# A minibinder against Achromobacter dephospho-CoA kinase

A phenylalanine, the only aromatic residue of the site, sat in a loop just beyond a target helix that displayed small hydrophobic side chains among charged ones. The target was dephospho-CoA kinase from Achromobacter, and the binder a helical protein of 94 residues. All structures and binding effects here were computed, not measured.

Target sequence: MRHMPPPNPLPQYRVIGLVGRAGAGKDTCAAILAETRGFARVAFADALRDEVVQAFSIDPFILSDRSLKEALSNQMRISKCTDNGFIERMRELGEDVSKRRSPREIMRLWGTEYRRALQGTSYWTERTNERVNALFRAGFCRICITDVRYPNEAAYVTASLGGELWRIRRRSSDKLVPTHSSESEIEAIDCRVTIFNDLTLDYLAREVHSALAPPIED

Starting binder: SEKEEQEEFKKLVQEKAQKLKELAKEFKEGNKSEEEYKKEVIEVLKEAFKEVYEKFSAKQMYDLYLVLPVIVLYIAPSALVNLHKIYEEYEKLQ

This is the structural model for those sequences.
Amino acid sequence: MRHMPPPNPLPQYRVIGLVGRAGAGKDTCAAILAETRGFARVAFADALRDEVVQAFSIDPFILSDRSLKEALSNQMRISKCTDNGFIERMRELGEDVSKRRSPREIMRLWGTEYRRALQGTSYWTERTNERVNALFRAGFCRICITDVRYPNEAAYVTASLGGELWRIRRRSSDKLVPTHSSESEIEAIDCRVTIFNDLTLDYLAREVHSALAPPIED
Amino acid sequence: SEKEEQEEFKKLVQEKAQKLKELAKEFKEGNKSEEEYKKEVIEVLKEAFKEVYEKFSAKQMYDLYLVLPVIVLYIAPSALVNLHKIYEEYEKLQ
Repeated sequence: MRHMPPPNPLPQYRVIGLVGRAGAGKDTCAAILAETRGFARVAFADALRDEVVQAFSIDPFILSDRSLKEALSNQMRISKCTDNGFIERMRELGEDVSKRRSPREIMRLWGTEYRRALQGTSYWTERTNERVNALFRAGFCRICITDVRYPNEAAYVTASLGGELWRIRRRSSDKLVPTHSSESEIEAIDCRVTIFNDLTLDYLAREVHSALAPPIED
Repeated sequence: SEKEEQEEFKKLVQEKAQKLKELAKEFKEGNKSEEEYKKEVIEVLKEAFKEVYEKFSAKQMYDLYLVLPVIVLYIAPSALVNLHKIYEEYEKLQ
């Protein structure tokens, strides 16, 4: 049996990006990795939420709650933001800075019209990379990125972090009508493994642990 | 040395992560009220910022700021702590 070379410090490092539709069970898979194998859970959207929370001095729950995220509020007026660069950018674009807005609308303006437009299309992957590297420096060797949706995010996980992509799928038995998913960037992403989340939590955990096993010799 | 200092930082963060994990377990098992749980989480976070401020660099303070939300999210997704406000309170003591 050919002996593999000793791992450099990086073989303890494992980076897994989760790919899948909403409701497929990505959060459940991430929880299994975190609770049973010590993975730190990260999302690309974390950095966007963090910046908006700070700039608007709001409860983070407002950005993730299905109902509150859509509700117009006085707190979400651009003029209430503490980031003058955002306010100036919005005025340059002709946006009414005194208008009541929803958290979802602010997330779009901040994410796309402010940060991507002025700082570049890689802004959010760069912010995520800062967090991932801080995690490495703090002693976390295993990272699960829960919301890989775009080719540049997939490339970040595989090419930049040396990680792998897992597809999580769920086929509901309570709805037997075949669904032709529209071709989407998510379906075009190549993944090393596909995990089917159609059975029990115990079954999913076994599939997750099996997928985590390292490759056997080349 | 710089290597010893970095290892001490890793140890500190890992110890705080473990303590937060134990608090989450007590809460999940019903051995701690939600109010007690949130209060104790905040105290662990304040201790972490204080200890890093006293013993480590500004870069390591920023690393802690990036890392702690990840650790806290493991504990109670619906009871997120606003780490920015905790950090601001600590900065006022500077």

Each step was compared with the parent sequence, the best design up to that point.

## Binder helices 1 and 3 along the target's E130–F140 stretch

Step 1, L66Y/V67I, was predicted to reduce affinity. The binder's L66 had lain against target E130, R131 and A134, and its V67 against A134, L135, A138 and F140. Tyrosine added a hydrogen bond to E130 but lost the packing against R131, while isoleucine kept only A134 and L135. The larger pair seemed to fit less well.

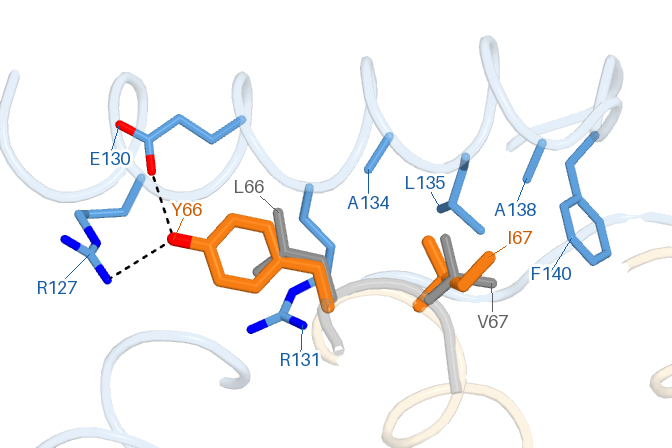
L66Y/V67I near target E130, R131, A134 and L135, with old side chains gray, new ones orange and target residues blue. Only one of the repeated predictions is pictured each time, with dashes for its possible hydrogen bonds; some don't hold up in repeat predictions, and the text doesn't count them.

In step 2, L66F/N82F was predicted to be detrimental to binding. F66 gave up target E130 and the backbone hydrogen bond to R131, while position 82 made no lasting contact before or after. A rigid ring may have suited position 66 less than leucine did.

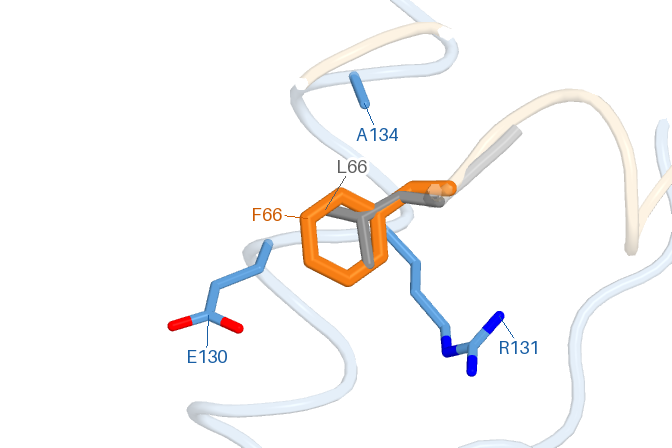
L66F beside target E130, R131 and A134.

Once K10F/D63W was made in step 3, the modelled interaction was severely undermined. No reliable binding geometry emerged. Binder K10 had rested on target R137, A138 and G139, and binder D63 had formed a salt bridge with R137. Losing that charge pair or adding two bulky rings could have been responsible.

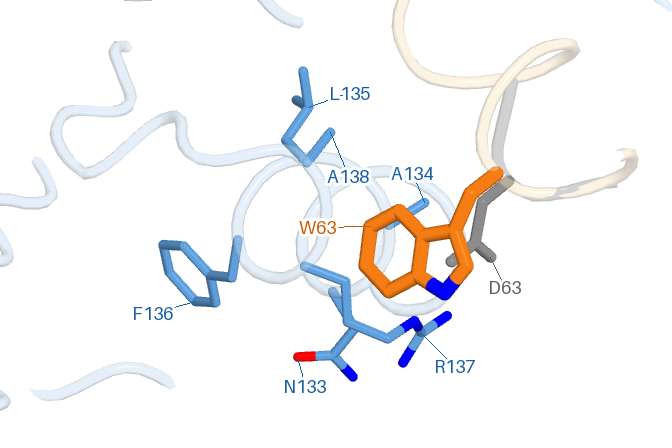
D63W laid onto the parent's pose, near target A134 and R137.

With V67R/L80T in step 4, predicted association was strongly disfavored. The complex could not be placed with confidence. Arginine brought a long, charged chain to the hydrophobic patch around target L135 and F140, a likely mismatch, although threonine also replaced the binder leucine that had covered target P60.

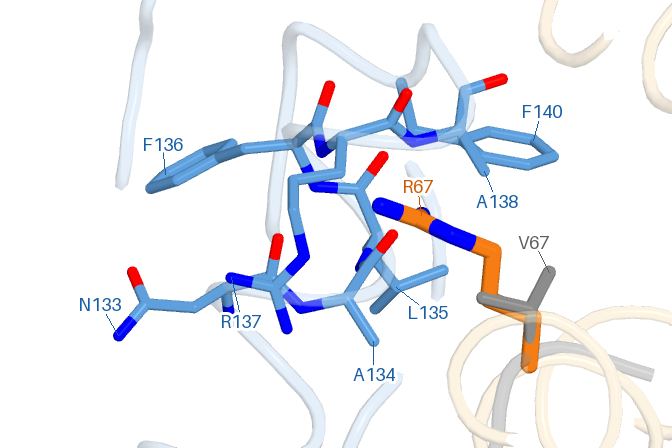
V67R laid onto the parent's pose, near target A134, L135, A138 and F140.

Step 5, V13F/V70A, lowered the computed affinity. Binder F13 kept target A138 and reached F140, but A70 only grazed R41 and L135, where valine had nestled against A40, R131 and L135. Hydrogen bonds from binder Q14 and L66 also disappeared. The new aromatic contact apparently did not offset these losses.

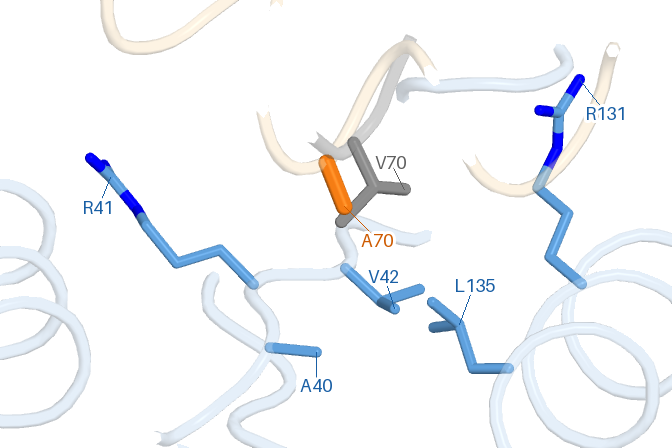
V70A among target A40, R41, R131 and L135.

In step 6, F9Y/L66T was expected to harm binding. Binder Y9 added target R137 to its A138 contact, but the shorter T66 lost E130 and the backbone hydrogen bond to R131. Neighboring V70 also lost target A40 and R131, suggesting looser packing along helix 3.

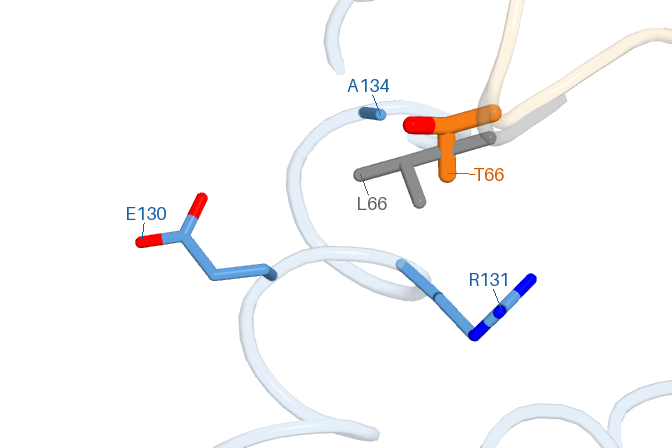
L66T beside target E130, R131 and A134.

After V67E/L80K in step 7, the predicted interaction was greatly weakened. No trustworthy pose remained. Both substitutions put charges where the binder had made nonpolar contacts. With arginine and glutamate both poorly received, the cost of burying either charge at position 67 was a plausible cause, though position 80 had changed each time too.

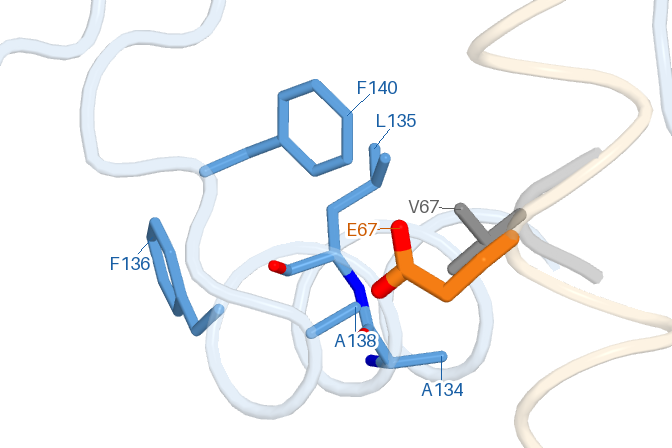
V67E laid onto the parent's pose, near target A134, L135, A138 and F140.

For K10A/K59Q in step 8, computed association was favored over the parent sequence. Binder K59 had placed its positive charge close to target R137, whereas neutral Q59 merely brushed it. A10 retained only A138. Removing two lysines near the arginine probably eased repulsion, though their contributions were not separated. This variant became the parent sequence.

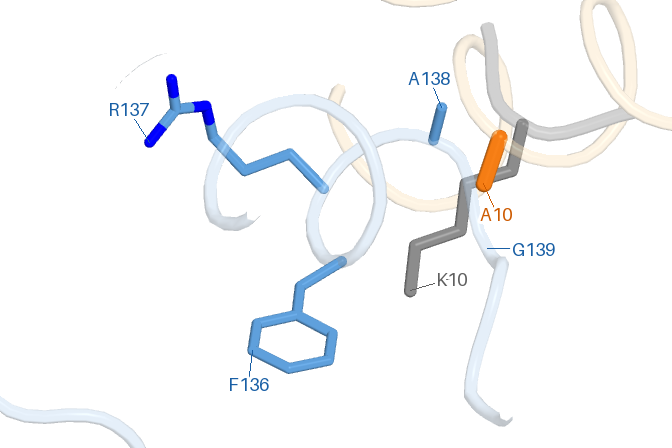
K10A beside target R137, A138 and G139.

Step 9, D63Y/V70E, was predicted to reduce affinity sharply. Binder Y63 traded the salt bridge with target R137 for a hydrogen bond and packing. E70 left R131 and L135 for A40 and R41, pairing with the latter's charge. The new salt bridge seemed poor compensation for the old one and for valine's nonpolar fit.

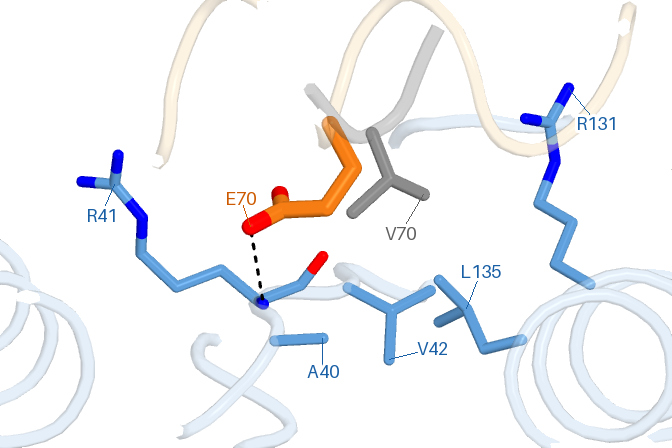
V70E among target A40, R41, R131 and L135.

In step 10, L66Q/V67Y was predicted to be highly detrimental. No dependable arrangement of the complex was found. Glutamine made position 66 polar, and tyrosine may have been too large for the space that valine had filled between target A134, L135, A138 and F140.

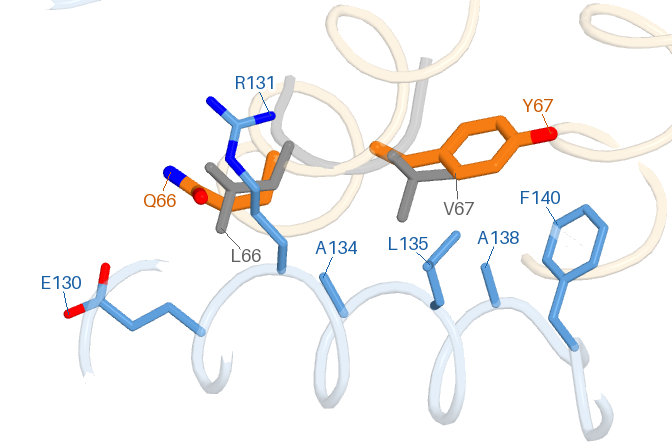
L66Q/V67Y near target E130, R131, A134, L135 and F140.

Once F9D/A17K was made in step 11, the modelled interaction was badly undermined. The binder's placement became uncertain. Its F9 had covered target A138 and its A17 had just reached F140, so both new charges probably faced nonpolar surface.

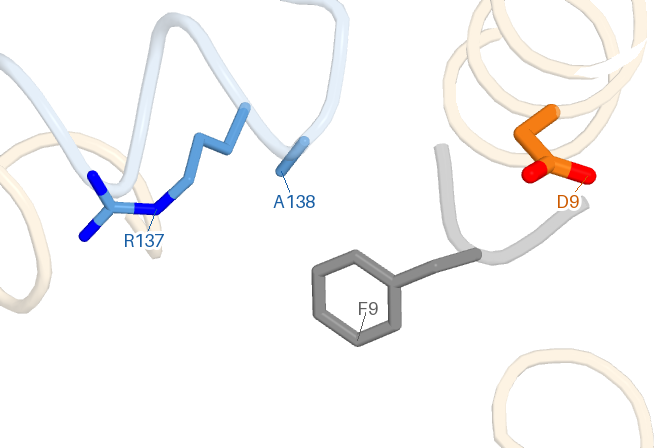
F9D laid onto the parent's pose, near target R137 and A138.

## Binder helices 3 and 4 near target R41 and D50–P60

With Y74Q/H84Q in step 12, predicted association was favored. Binder Q74 lay against target R41 as tyrosine had, and Q84 lightly touched V53 as well as the Q54 that histidine had grazed. Binder V81 gained contact with target D59. Flexible amides may have suited this polar edge better than rings, though the contacts changed little. Both substitutions were carried forward.

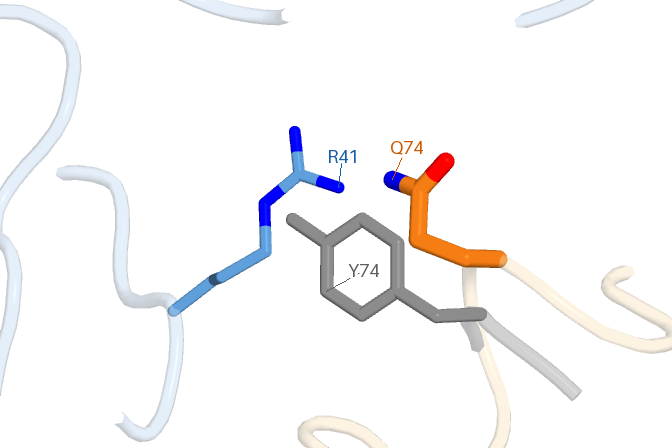
Y74Q beside target R41.

Step 13, L80V/Q84E, was affinity-neutral in the prediction. Binder V80 no longer reached target P60, and E84 drifted from V53 and Q54 toward D59 and P60. Binder V81 lost its contacts, while Q74 gained a hydrogen bond to the backbone of target F39. Losses and gains may have balanced, and the parent sequence stayed.

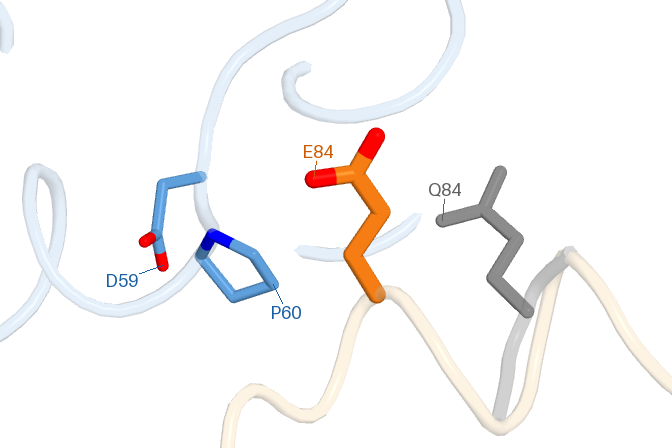
Q84E near target D59 and P60, with the old binder laid onto the new pose.

## The margins of the interface and the binder's own fold

In step 14, Q14Y/L73Q was predicted to be neutral for binding. Binder Y14 lost the hydrogen bond to the backbone of target A138, and Q73 lost a faint contact with R49. The pose shifted, taking binder L80 off target P60. These contacts appeared dispensable, but the variant was not kept.

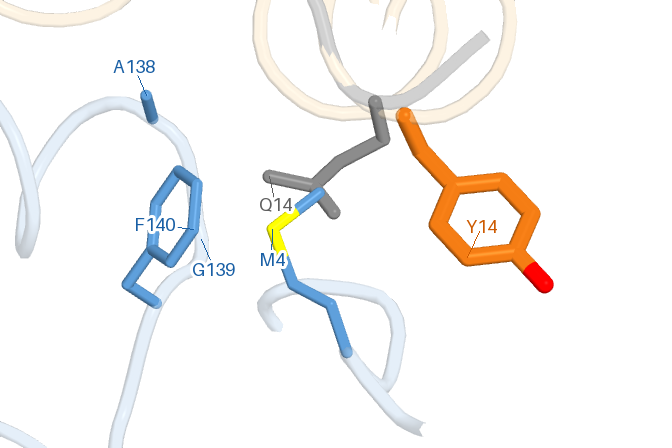
Q14Y near target A138, G139 and F140.

After Y37L/P69S in step 15, the computed interaction was strengthened. Binder position 37 had no lasting target contact, and S69 skimmed target R131 as proline had. Elsewhere, binder Y65 gained a hydrogen bond to target D50 and V70 moved from A40 to V42, while L66 lost its backbone hydrogen bond and V67 lost A138. Removing a proline may have let helix 3 settle differently, but the pair was not separated. It became the parent sequence.

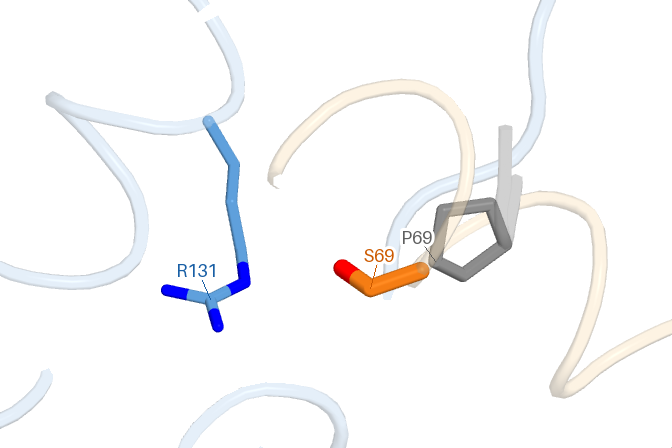
P69S beside target R131.

For Q59E/M61L in step 16, predicted association was on par with the parent sequence. Neither new residue held a target contact. E59 formed no salt bridge with target R137, suggesting that a negative charge added little once the lysine was gone.

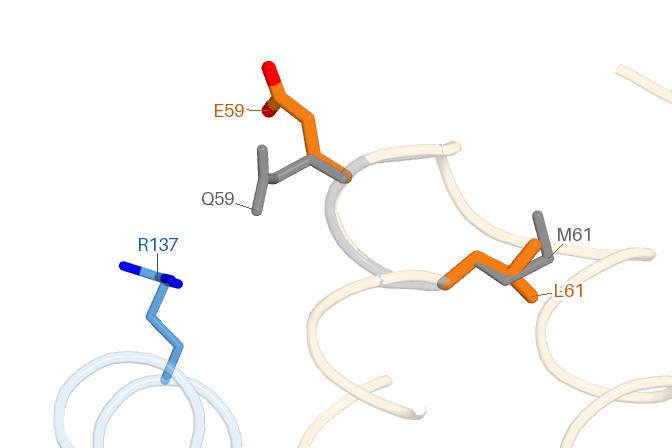
Q59E/M61L near target R137.

## The whole interface

The best design came from step 15 and carried K10A/Y37L/K59Q/P69S/Y74Q/H84Q. It was predicted to bind far better than the start, with a confidently modelled interface.

Final binder: SEKEEQEEFAKLVQEKAQKLKELAKEFKEGNKSEEELKKEVIEVLKEAFKEVYEKFSAQQMYDLYLVLSVIVLQIAPSALVNLQKIYEEYEKLQ

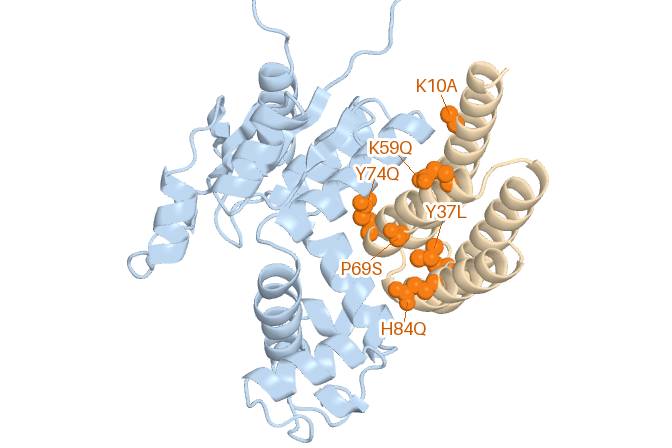
The final complex, with the target pale blue, the binder pale orange and side chains that differ from the start as orange spheres.

The predictions favored compact aliphatic side chains at the center of the binder's interface: L66 against target E130, R131 and A134, V67 against A134, L135 and F140, and V70 against V42 and R131. Binder F9, A10 and V13 covered target A138. Near target R137, they favored keeping the binder's D63 salt bridge and removing the lysines at 10 and 59.

At the polar edge, the favored design used hydrogen-bonding side chains: binder Y65 and Q84 toward target D50, and Q74 toward the R41 backbone. It also had serine instead of proline within helix 3.

The predictions argued against charges on the nonpolar patch, rings at binder positions 63, 66 or 67, and shrinking 66 or 70. Because substitutions always came in pairs, each single-position preference remained an inference.